Student: A tryptophan near the end of the target chain meets several side chains of this minibinder. The target is an HTH iclR-type domain-containing protein from Burkholderiales: MADEKAQSEPTGEIDPAIVDVLLVLGQAGIEAAGGPWSLARIAKRAQLPMSVLRRVLTQLESAGLAEVSIEENGRGHASLTPEGAALAAQWFSDPA

The starting binder is: SSLKDLIKFIKSIIKYLLENGVGDEKEKRAIKILVDEIIERLKELKEELEKNPEKKRQIRVTLKLFRIVLENAGMDKEVDKVLKAIEEIIN

This is the structural model for those sequences.
Amino acid sequence: MADEKAQSEPTGEIDPAIVDVLLVLGQAGIEAAGGPWSLARIAKRAQLPMSVLRRVLTQLESAGLAEVSIEENGRGHASLTPEGAALAAQWFSDPA
Amino acid sequence: SSLKDLIKFIKSIIKYLLENGVGDEKEKRAIKILVDEIIERLKELKEELEKNPEKKRQIRVTLKLFRIVLENAGMDKEVDKVLKAIEEIIN
Repeated sequence: MADEKAQSEPTGEIDPAIVDVLLVLGQAGIEAAGGPWSLARIAKRAQLPMSVLRRVLTQLESAGLAEVSIEENGRGHASLTPEGAALAAQWFSDPA
Repeated sequence: SSLKDLIKFIKSIIKYLLENGVGDEKEKRAIKILVDEIIERLKELKEELEKNPEKKRQIRVTLKLFRIVLENAGMDKEVDKVLKAIEEIIN
């Protein structure tokens, strides 16, 4: 019997984190009273390690689905692009 | 419409992969075949894509998500194929 972990393996497995991040960013857009959410807030809401969040955001940004902005102190914030918002709306509503 | 059916098909594959992961080599081979079929279908539907900008947008964003899911699965050749299809057929 192999020493199997309940935790995720590094590669080769699909991580649902991308959908979790998409949902949280969609929620952040609806709650836009305070502007884009910080990466720390997004990570906390999604219950993800910062390293996982950064990887997912890099993937979303490379695909034009999210934007990451950097403030003067180096802190990051993220939001959905119009295409990312369209994807989130399409994905989380009933299929058309 | 054929475009609506294609969008639904791609979404069902993404949902399956997100819920179940990529299992063994048999499933990996099946996904490779499905990617080739999706790209061939897009080529066949190119005129329809040009006539339907809203469906074209929907396919584009769905393929962008599909590419990310394939990348997470370590299927780099399929990632390259989907990126090429976005560039050459959709955009």

How do they fit together?

Tutor: Every structure and binding outcome here is a computed prediction, with no experimental measurement behind it. That tryptophan, target Trp91, meets Lys11, Ile14 and Lys15 of binder helix 1 and Leu65 of binder helix 3. Helix 3 also covers target Ile18, Leu60 and Leu87 and forms salt bridges with target Glu83.

Student: Is the Thr62Met variant going to bind the target worse?

Tutor: No, it is predicted to bind far better, and becomes the running best. This helix 3 position trades a hydrogen bond to target Gln90 for packing against Gln90 and Trp91, and binder Leu18 now reaches Trp91 too. Methionine's flexible, nonpolar chain probably suits the broad ring.

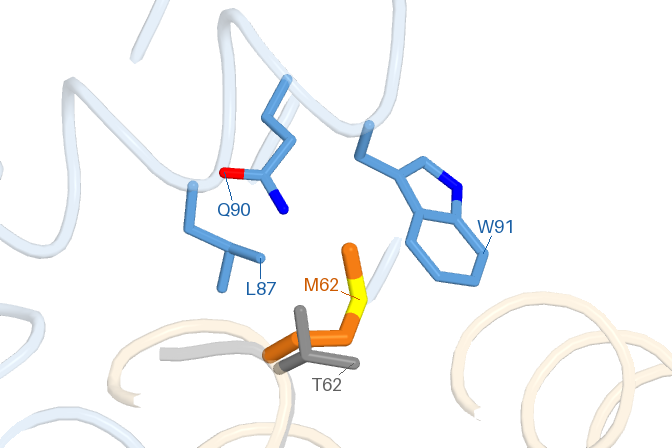
Thr62Met, with the old side chain gray, the new one orange, and target Leu87, Gln90 and Trp91 blue. In every panel, a dashed line is a polar contact in that particular model; the text goes by what most predictions agree on, which may be fewer bonds.

Student: Give a verdict on Lys11Asn + Lys15Glu + Leu18Ile: tighter, looser, or the same?

Tutor: Far looser, by prediction, with no reliable placement of the binder. All three original helix 1 residues rest against target Trp91, so disturbing that cover may be the cause, though no single replacement can be blamed.

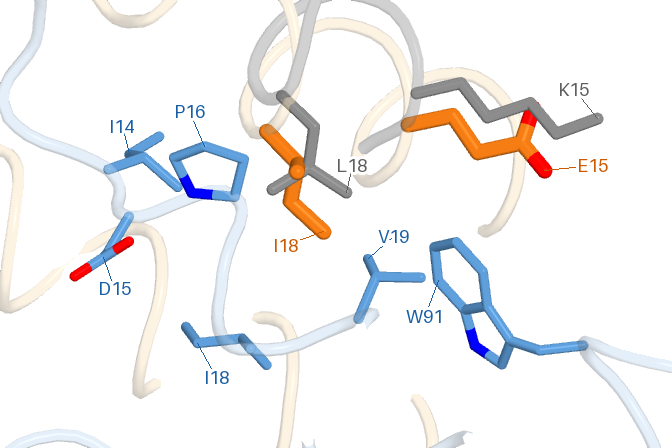
Leu18Ile and Lys15Glu beside target Ile14, Val19 and Trp91.

Student: Where does Lys64Arg stand relative to the running best?

Tutor: Far behind in predicted binding. Arginine still lies against target Ala63 and Leu65, but loses lysine's hydrogen bond to the Ala63 backbone and its salt bridge with Glu83. Binder Arg60 loses its bridge too. Apparently this helix 3 position needs lysine's shape as well as its charge.

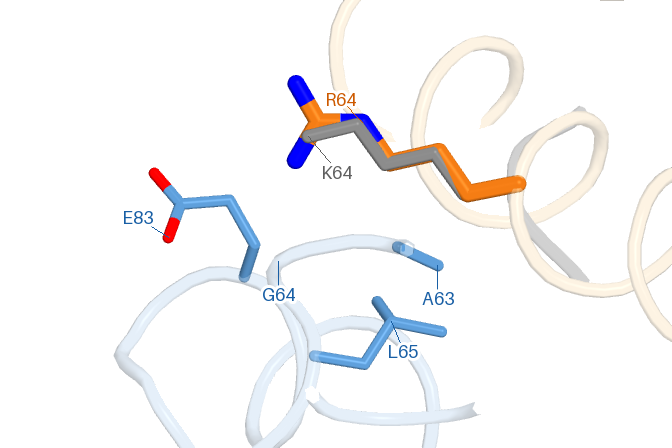
Lys64Arg with target Ala63, Leu65 and Glu83.

Student: Would Lys64Pro + Leu65Met + Ile68Ala make binding worse or better?

Tutor: Far worse, the prediction says, and no dependable complex forms. The original residues span target Glu83, Trp91, Ile18 and Leu60. Proline may distort helix 3, and alanine offers much less nonpolar surface than isoleucine.

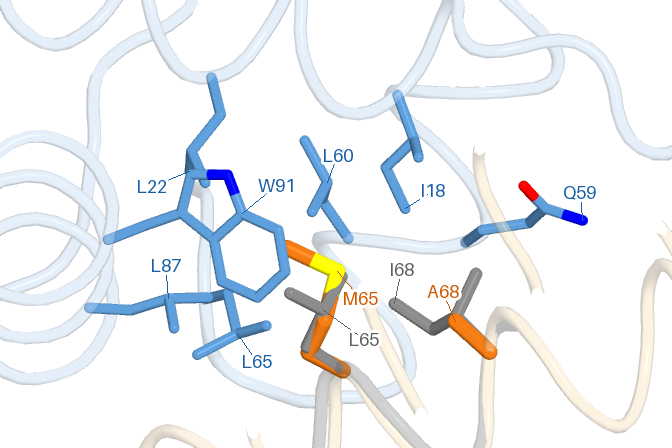
Leu65Met and Ile68Ala overlaid on the earlier pose, with target Ile18, Leu60, Leu87 and Trp91.

Student: Describe how Ile14Gly binds compared with the running best.

Tutor: It is predicted to bind far more weakly, with no settled position. Glycine removes a side chain that leans on target Trp91, and may also loosen helix 1.

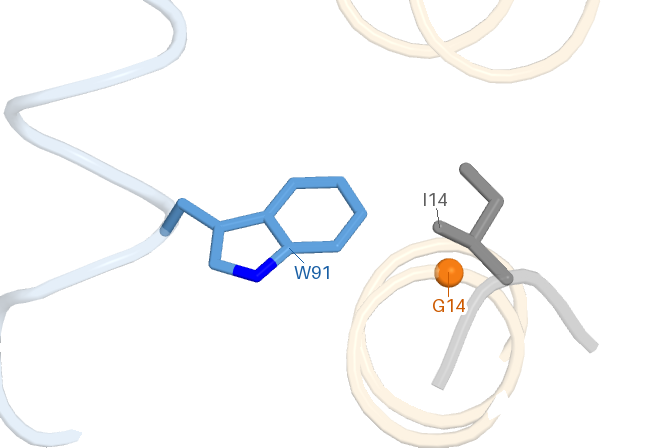
Ile14Gly beside target Trp91.

Student: Does Ser2Pro + Lys4Glu + Val22Ala damage the interface?

Tutor: No, predicted binding holds about level, and the running best stays. Binder positions 2 and 4 make no lasting target contact before or after. Loop residue 22 loses a backbone hydrogen bond to target Gly12 and only grazes Glu13 and Ile14, so that bond seems dispensable.

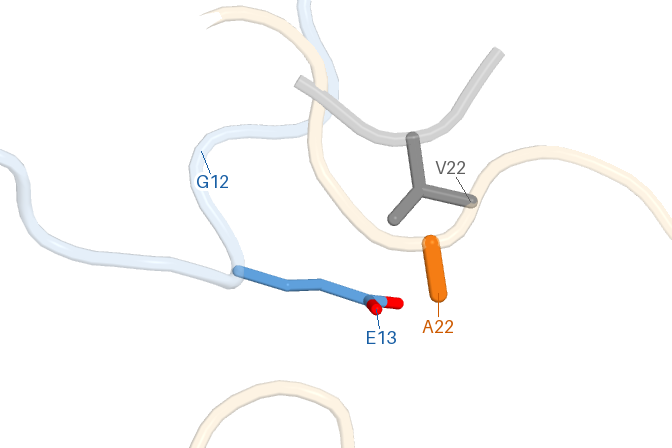
Val22Ala near target Gly12 and Glu13.

Student: Will Ile14Val + Leu17Lys + Leu18Ala + Lys64Tyr bind worse?

Tutor: Yes, far worse in the prediction, which finds no convincing fit. Two side chains touching target Trp91 shrink, a charge arrives near target Ile14, and the lysine paired with target Glu83 goes. Any of these could contribute.

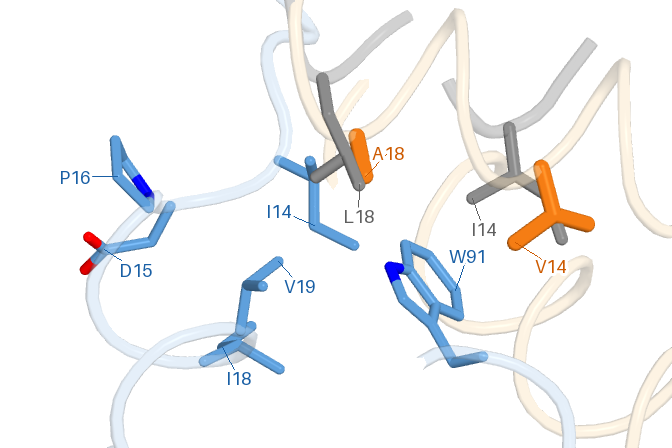
Leu18Ala and Ile14Val with target Ile14, Val19 and Trp91.

Student: Tighter, looser, or the same for Ile14Asp + Met62Asn + Asn72His?

Tutor: Far looser as modelled, with the binder's position uncertain. Two nonpolar partners of target Trp91 turn polar, which probably suits the ring poorly. Histidine also replaces an asparagine that hydrogen-bonds to target Gln59.

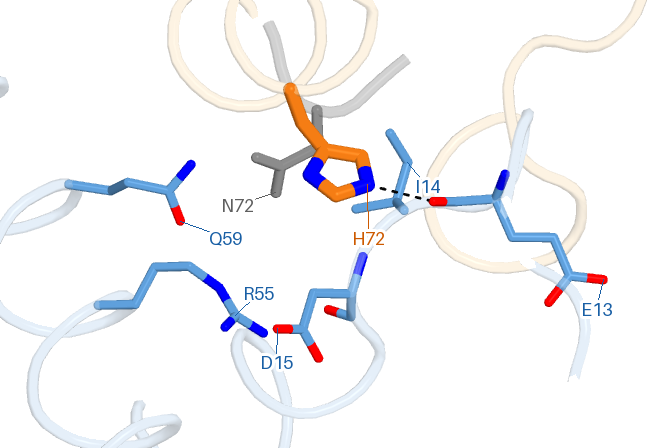
Asn72His with target Ile14, Asp15 and Gln59.

Student: Where does Gly21Tyr + Met62Gln + Ile68Phe stand?

Tutor: Far behind in computed binding, with no trustworthy arrangement. Glutamine puts a polar tip where methionine meets target Trp91. The new rings might crowd the binder loop near target Gly12, or isoleucine's place against target Ile18, Leu60 and Ala63.

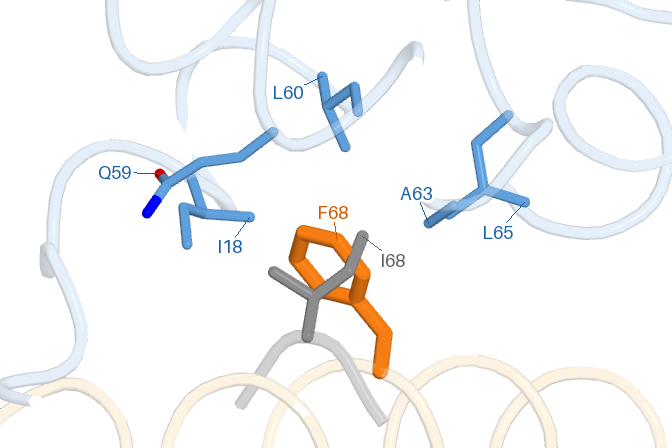
Ile68Phe among target Ile18, Gln59, Leu60 and Ala63.

Student: Would Val22Ala + Arg57Met + Leu65Phe make binding worse or better?

Tutor: Better, by prediction, and all three enter the running best. Binder Phe65 keeps leucine's partners, target Ile18, Leu87 and Trp91, perhaps filling that hydrophobic patch more fully. Binder residue 57 exchanges a hydrogen bond to the target Pro82 backbone for packing against Glu83, while Ala22 lets go of target Gly12. The credit cannot be divided.

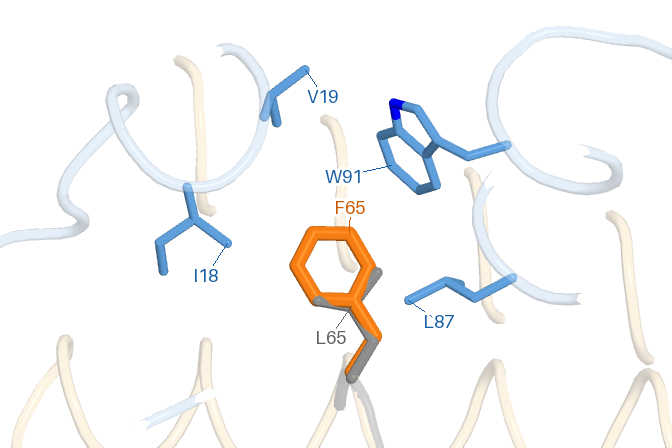
Leu65Phe among target Ile18, Val19, Leu87 and Trp91.

Student: How does Val69Leu bind by comparison?

Tutor: Far more weakly, as predicted. Either side chain on helix 3 touches target Ile14, but binder Leu18 now loses that residue, and binder Lys11 trades its hydrogen bond to the target Trp91 backbone for a salt bridge with Asp94. The extra bulk may shift the interface, though the contacts don't clearly explain so large a drop.

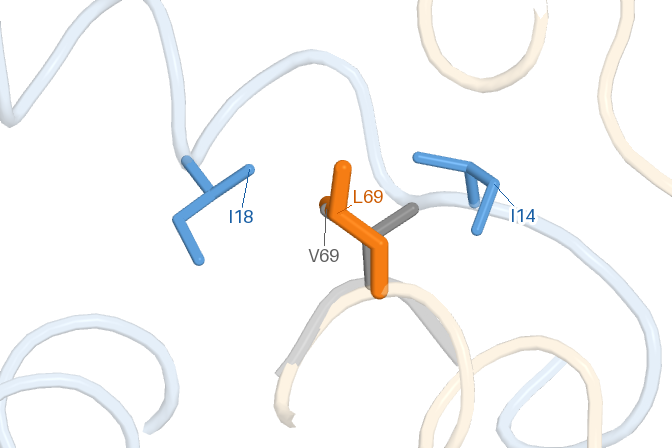
Val69Leu beside target Ile14 and Ile18.

Student: Does Leu17Ala + Ala22Leu + Lys64Pro damage the interface?

Tutor: Yes, predicted binding suffers greatly, and no clear docking emerges. Proline again removes the lysine that bridges to target Glu83 and may bend helix 3, while Ala17 shortens a side chain touching target Ile14. Binder position 22 has no steady contact to lose.

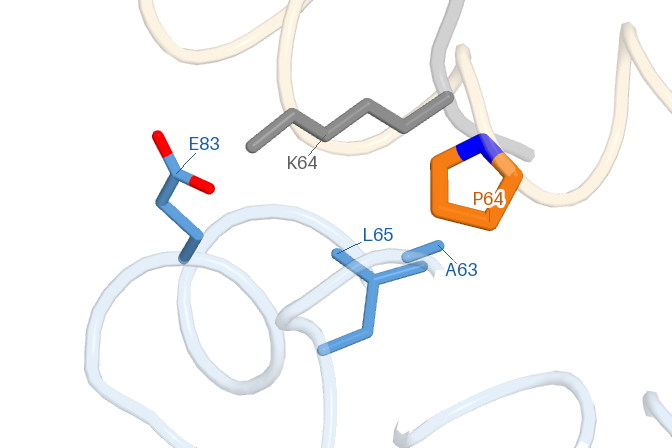
Lys64Pro overlaid on the earlier pose, with target Ala63, Leu65 and Glu83.

Student: Is Ile14Met + Leu18Val + Gly23Ile + Met57Arg going to bind worse?

Tutor: Yes, it is expected to bind far worse. Binder Met14 keeps target Trp91, but residue 18 leaves target Ile14 and Trp91, touching Pro16 and Val19. Binder Ile23 gains a backbone hydrogen bond to target Thr11, while binder Arg57 and Met62 lose target Glu83 and Trp91, respectively. No one cause can be singled out.

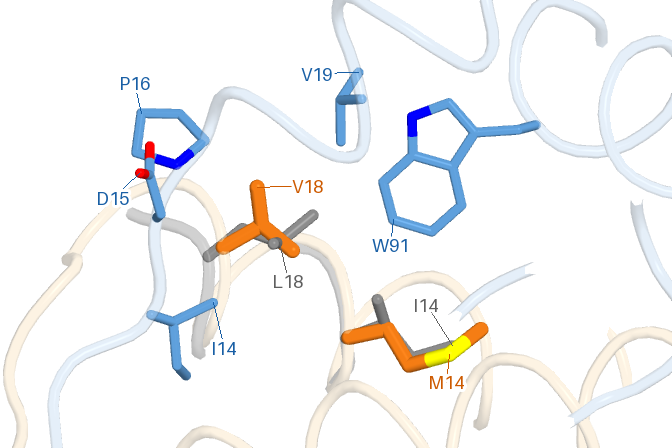
Leu18Val and Ile14Met with target Pro16, Val19 and Trp91.

Student: What is the verdict on Leu17Glu?

Tutor: Looser predicted binding. This helix 1 residue stops packing against target Ile14 and merely brushes Asp15. Bringing two negative charges together is plausibly the trouble.

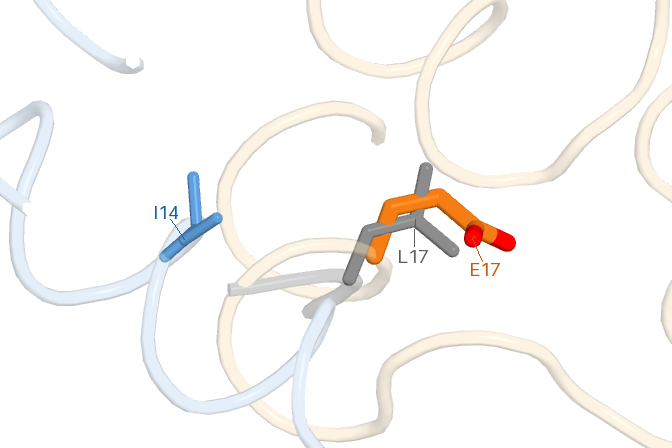
Leu17Glu beside target Ile14.

Student: Where does Leu18Asp stand against the running best?

Tutor: Far behind, with no credible binding mode predicted. Leucine sits against target Ile14, Val19 and Trp91, and burying a charge among those nonpolar groups is probably costly.

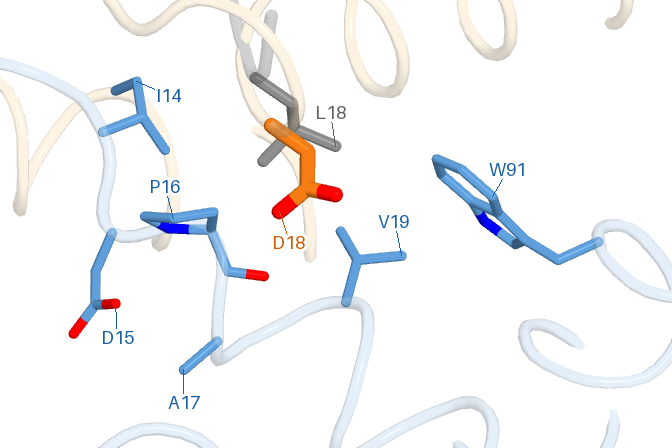
Leu18Asp with target Ile14, Asp15, Val19 and Trp91.

Student: Would Ile14Lys + Leu18Tyr + Met57Tyr + Phe65Tyr be worse or better?

Tutor: Far worse in modelled binding, and the complex is unresolved. Three nonpolar neighbours of target Trp91 acquire a charge or hydroxyl, which may be hard to bury. The effect of binder Tyr57, replacing a contact with target Glu83, cannot be separated.

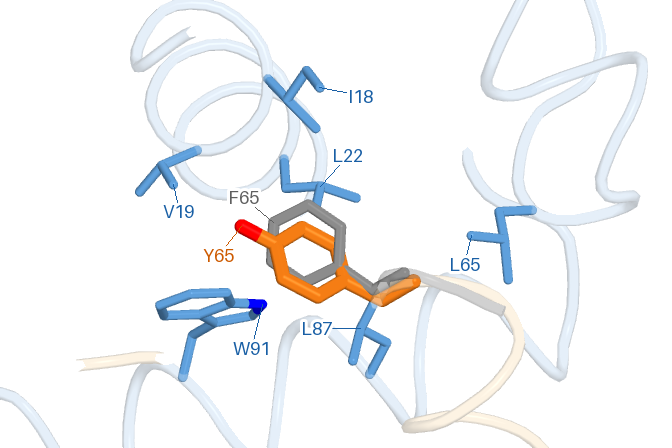
Phe65Tyr among target Ile18, Leu22, Leu87 and Trp91.

Student: Describe how Ile7Leu + Leu17Phe + Leu18Val + Val61Ala binds.

Tutor: More tightly, by prediction, so it becomes the running best. Binder Leu7 packs against target Gln90, which isoleucine only skims. Binder Phe17 and Val18 leave target Ile14: the first grazes Asp15, and the second, also leaving Trp91, rests on Asp15, Pro16 and Val19. Binder Ala61 keeps target Glu83 and Leu87. Leu18Val also appears in a losing variant, so its company seems to matter.

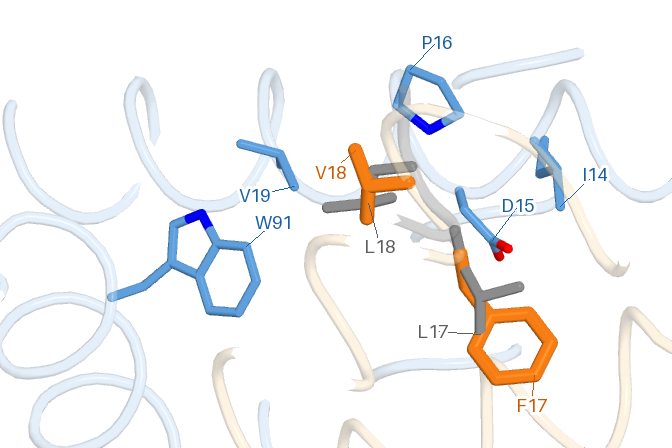
Leu18Val and Leu17Phe with target Asp15, Pro16 and Val19.

Student: Which design is best overall?

Tutor: That one, predicted to bind far better than the start. It carries Ile7Leu + Leu17Phe + Leu18Val + Val22Ala + Arg57Met + Val61Ala + Thr62Met + Leu65Phe: SSLKDLLKFIKSIIKYFVENGAGDEKEKRAIKILVDEIIERLKELKEELEKNPEKKMQIRAMLKFFRIVLENAGMDKEVDKVLKAIEEIIN

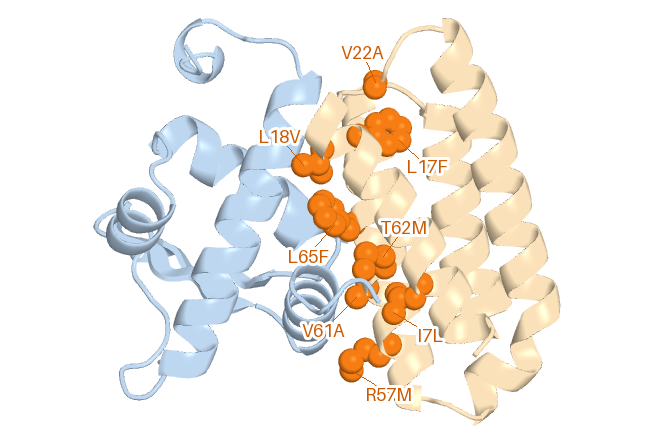
The final complex, target pale blue and binder pale orange, with side chains that differ from the start as orange spheres.

Student: What does this target want from a binder?

Tutor: The predictions favor nonpolar cover around target Trp91 from binder Ile14, Met62 and Phe65, flanked by Lys11 and Lys15. Only Met62 shows a gain on its own. They also favor leucine or valine at binder position 18 against target Val19, binder Ile68 against target Leu60 and Ala63, and binder Arg60 and Lys64 paired with target Glu83.

They disfavor acidic side chains at binder positions 17 and 18, glycine at 14, and even the modest-looking Lys64Arg and Val69Leu. Proline in helix 3 and polar groups at 14, 62 or 65 also look unfavorable, though that evidence comes only from combined replacements or the starting Thr62.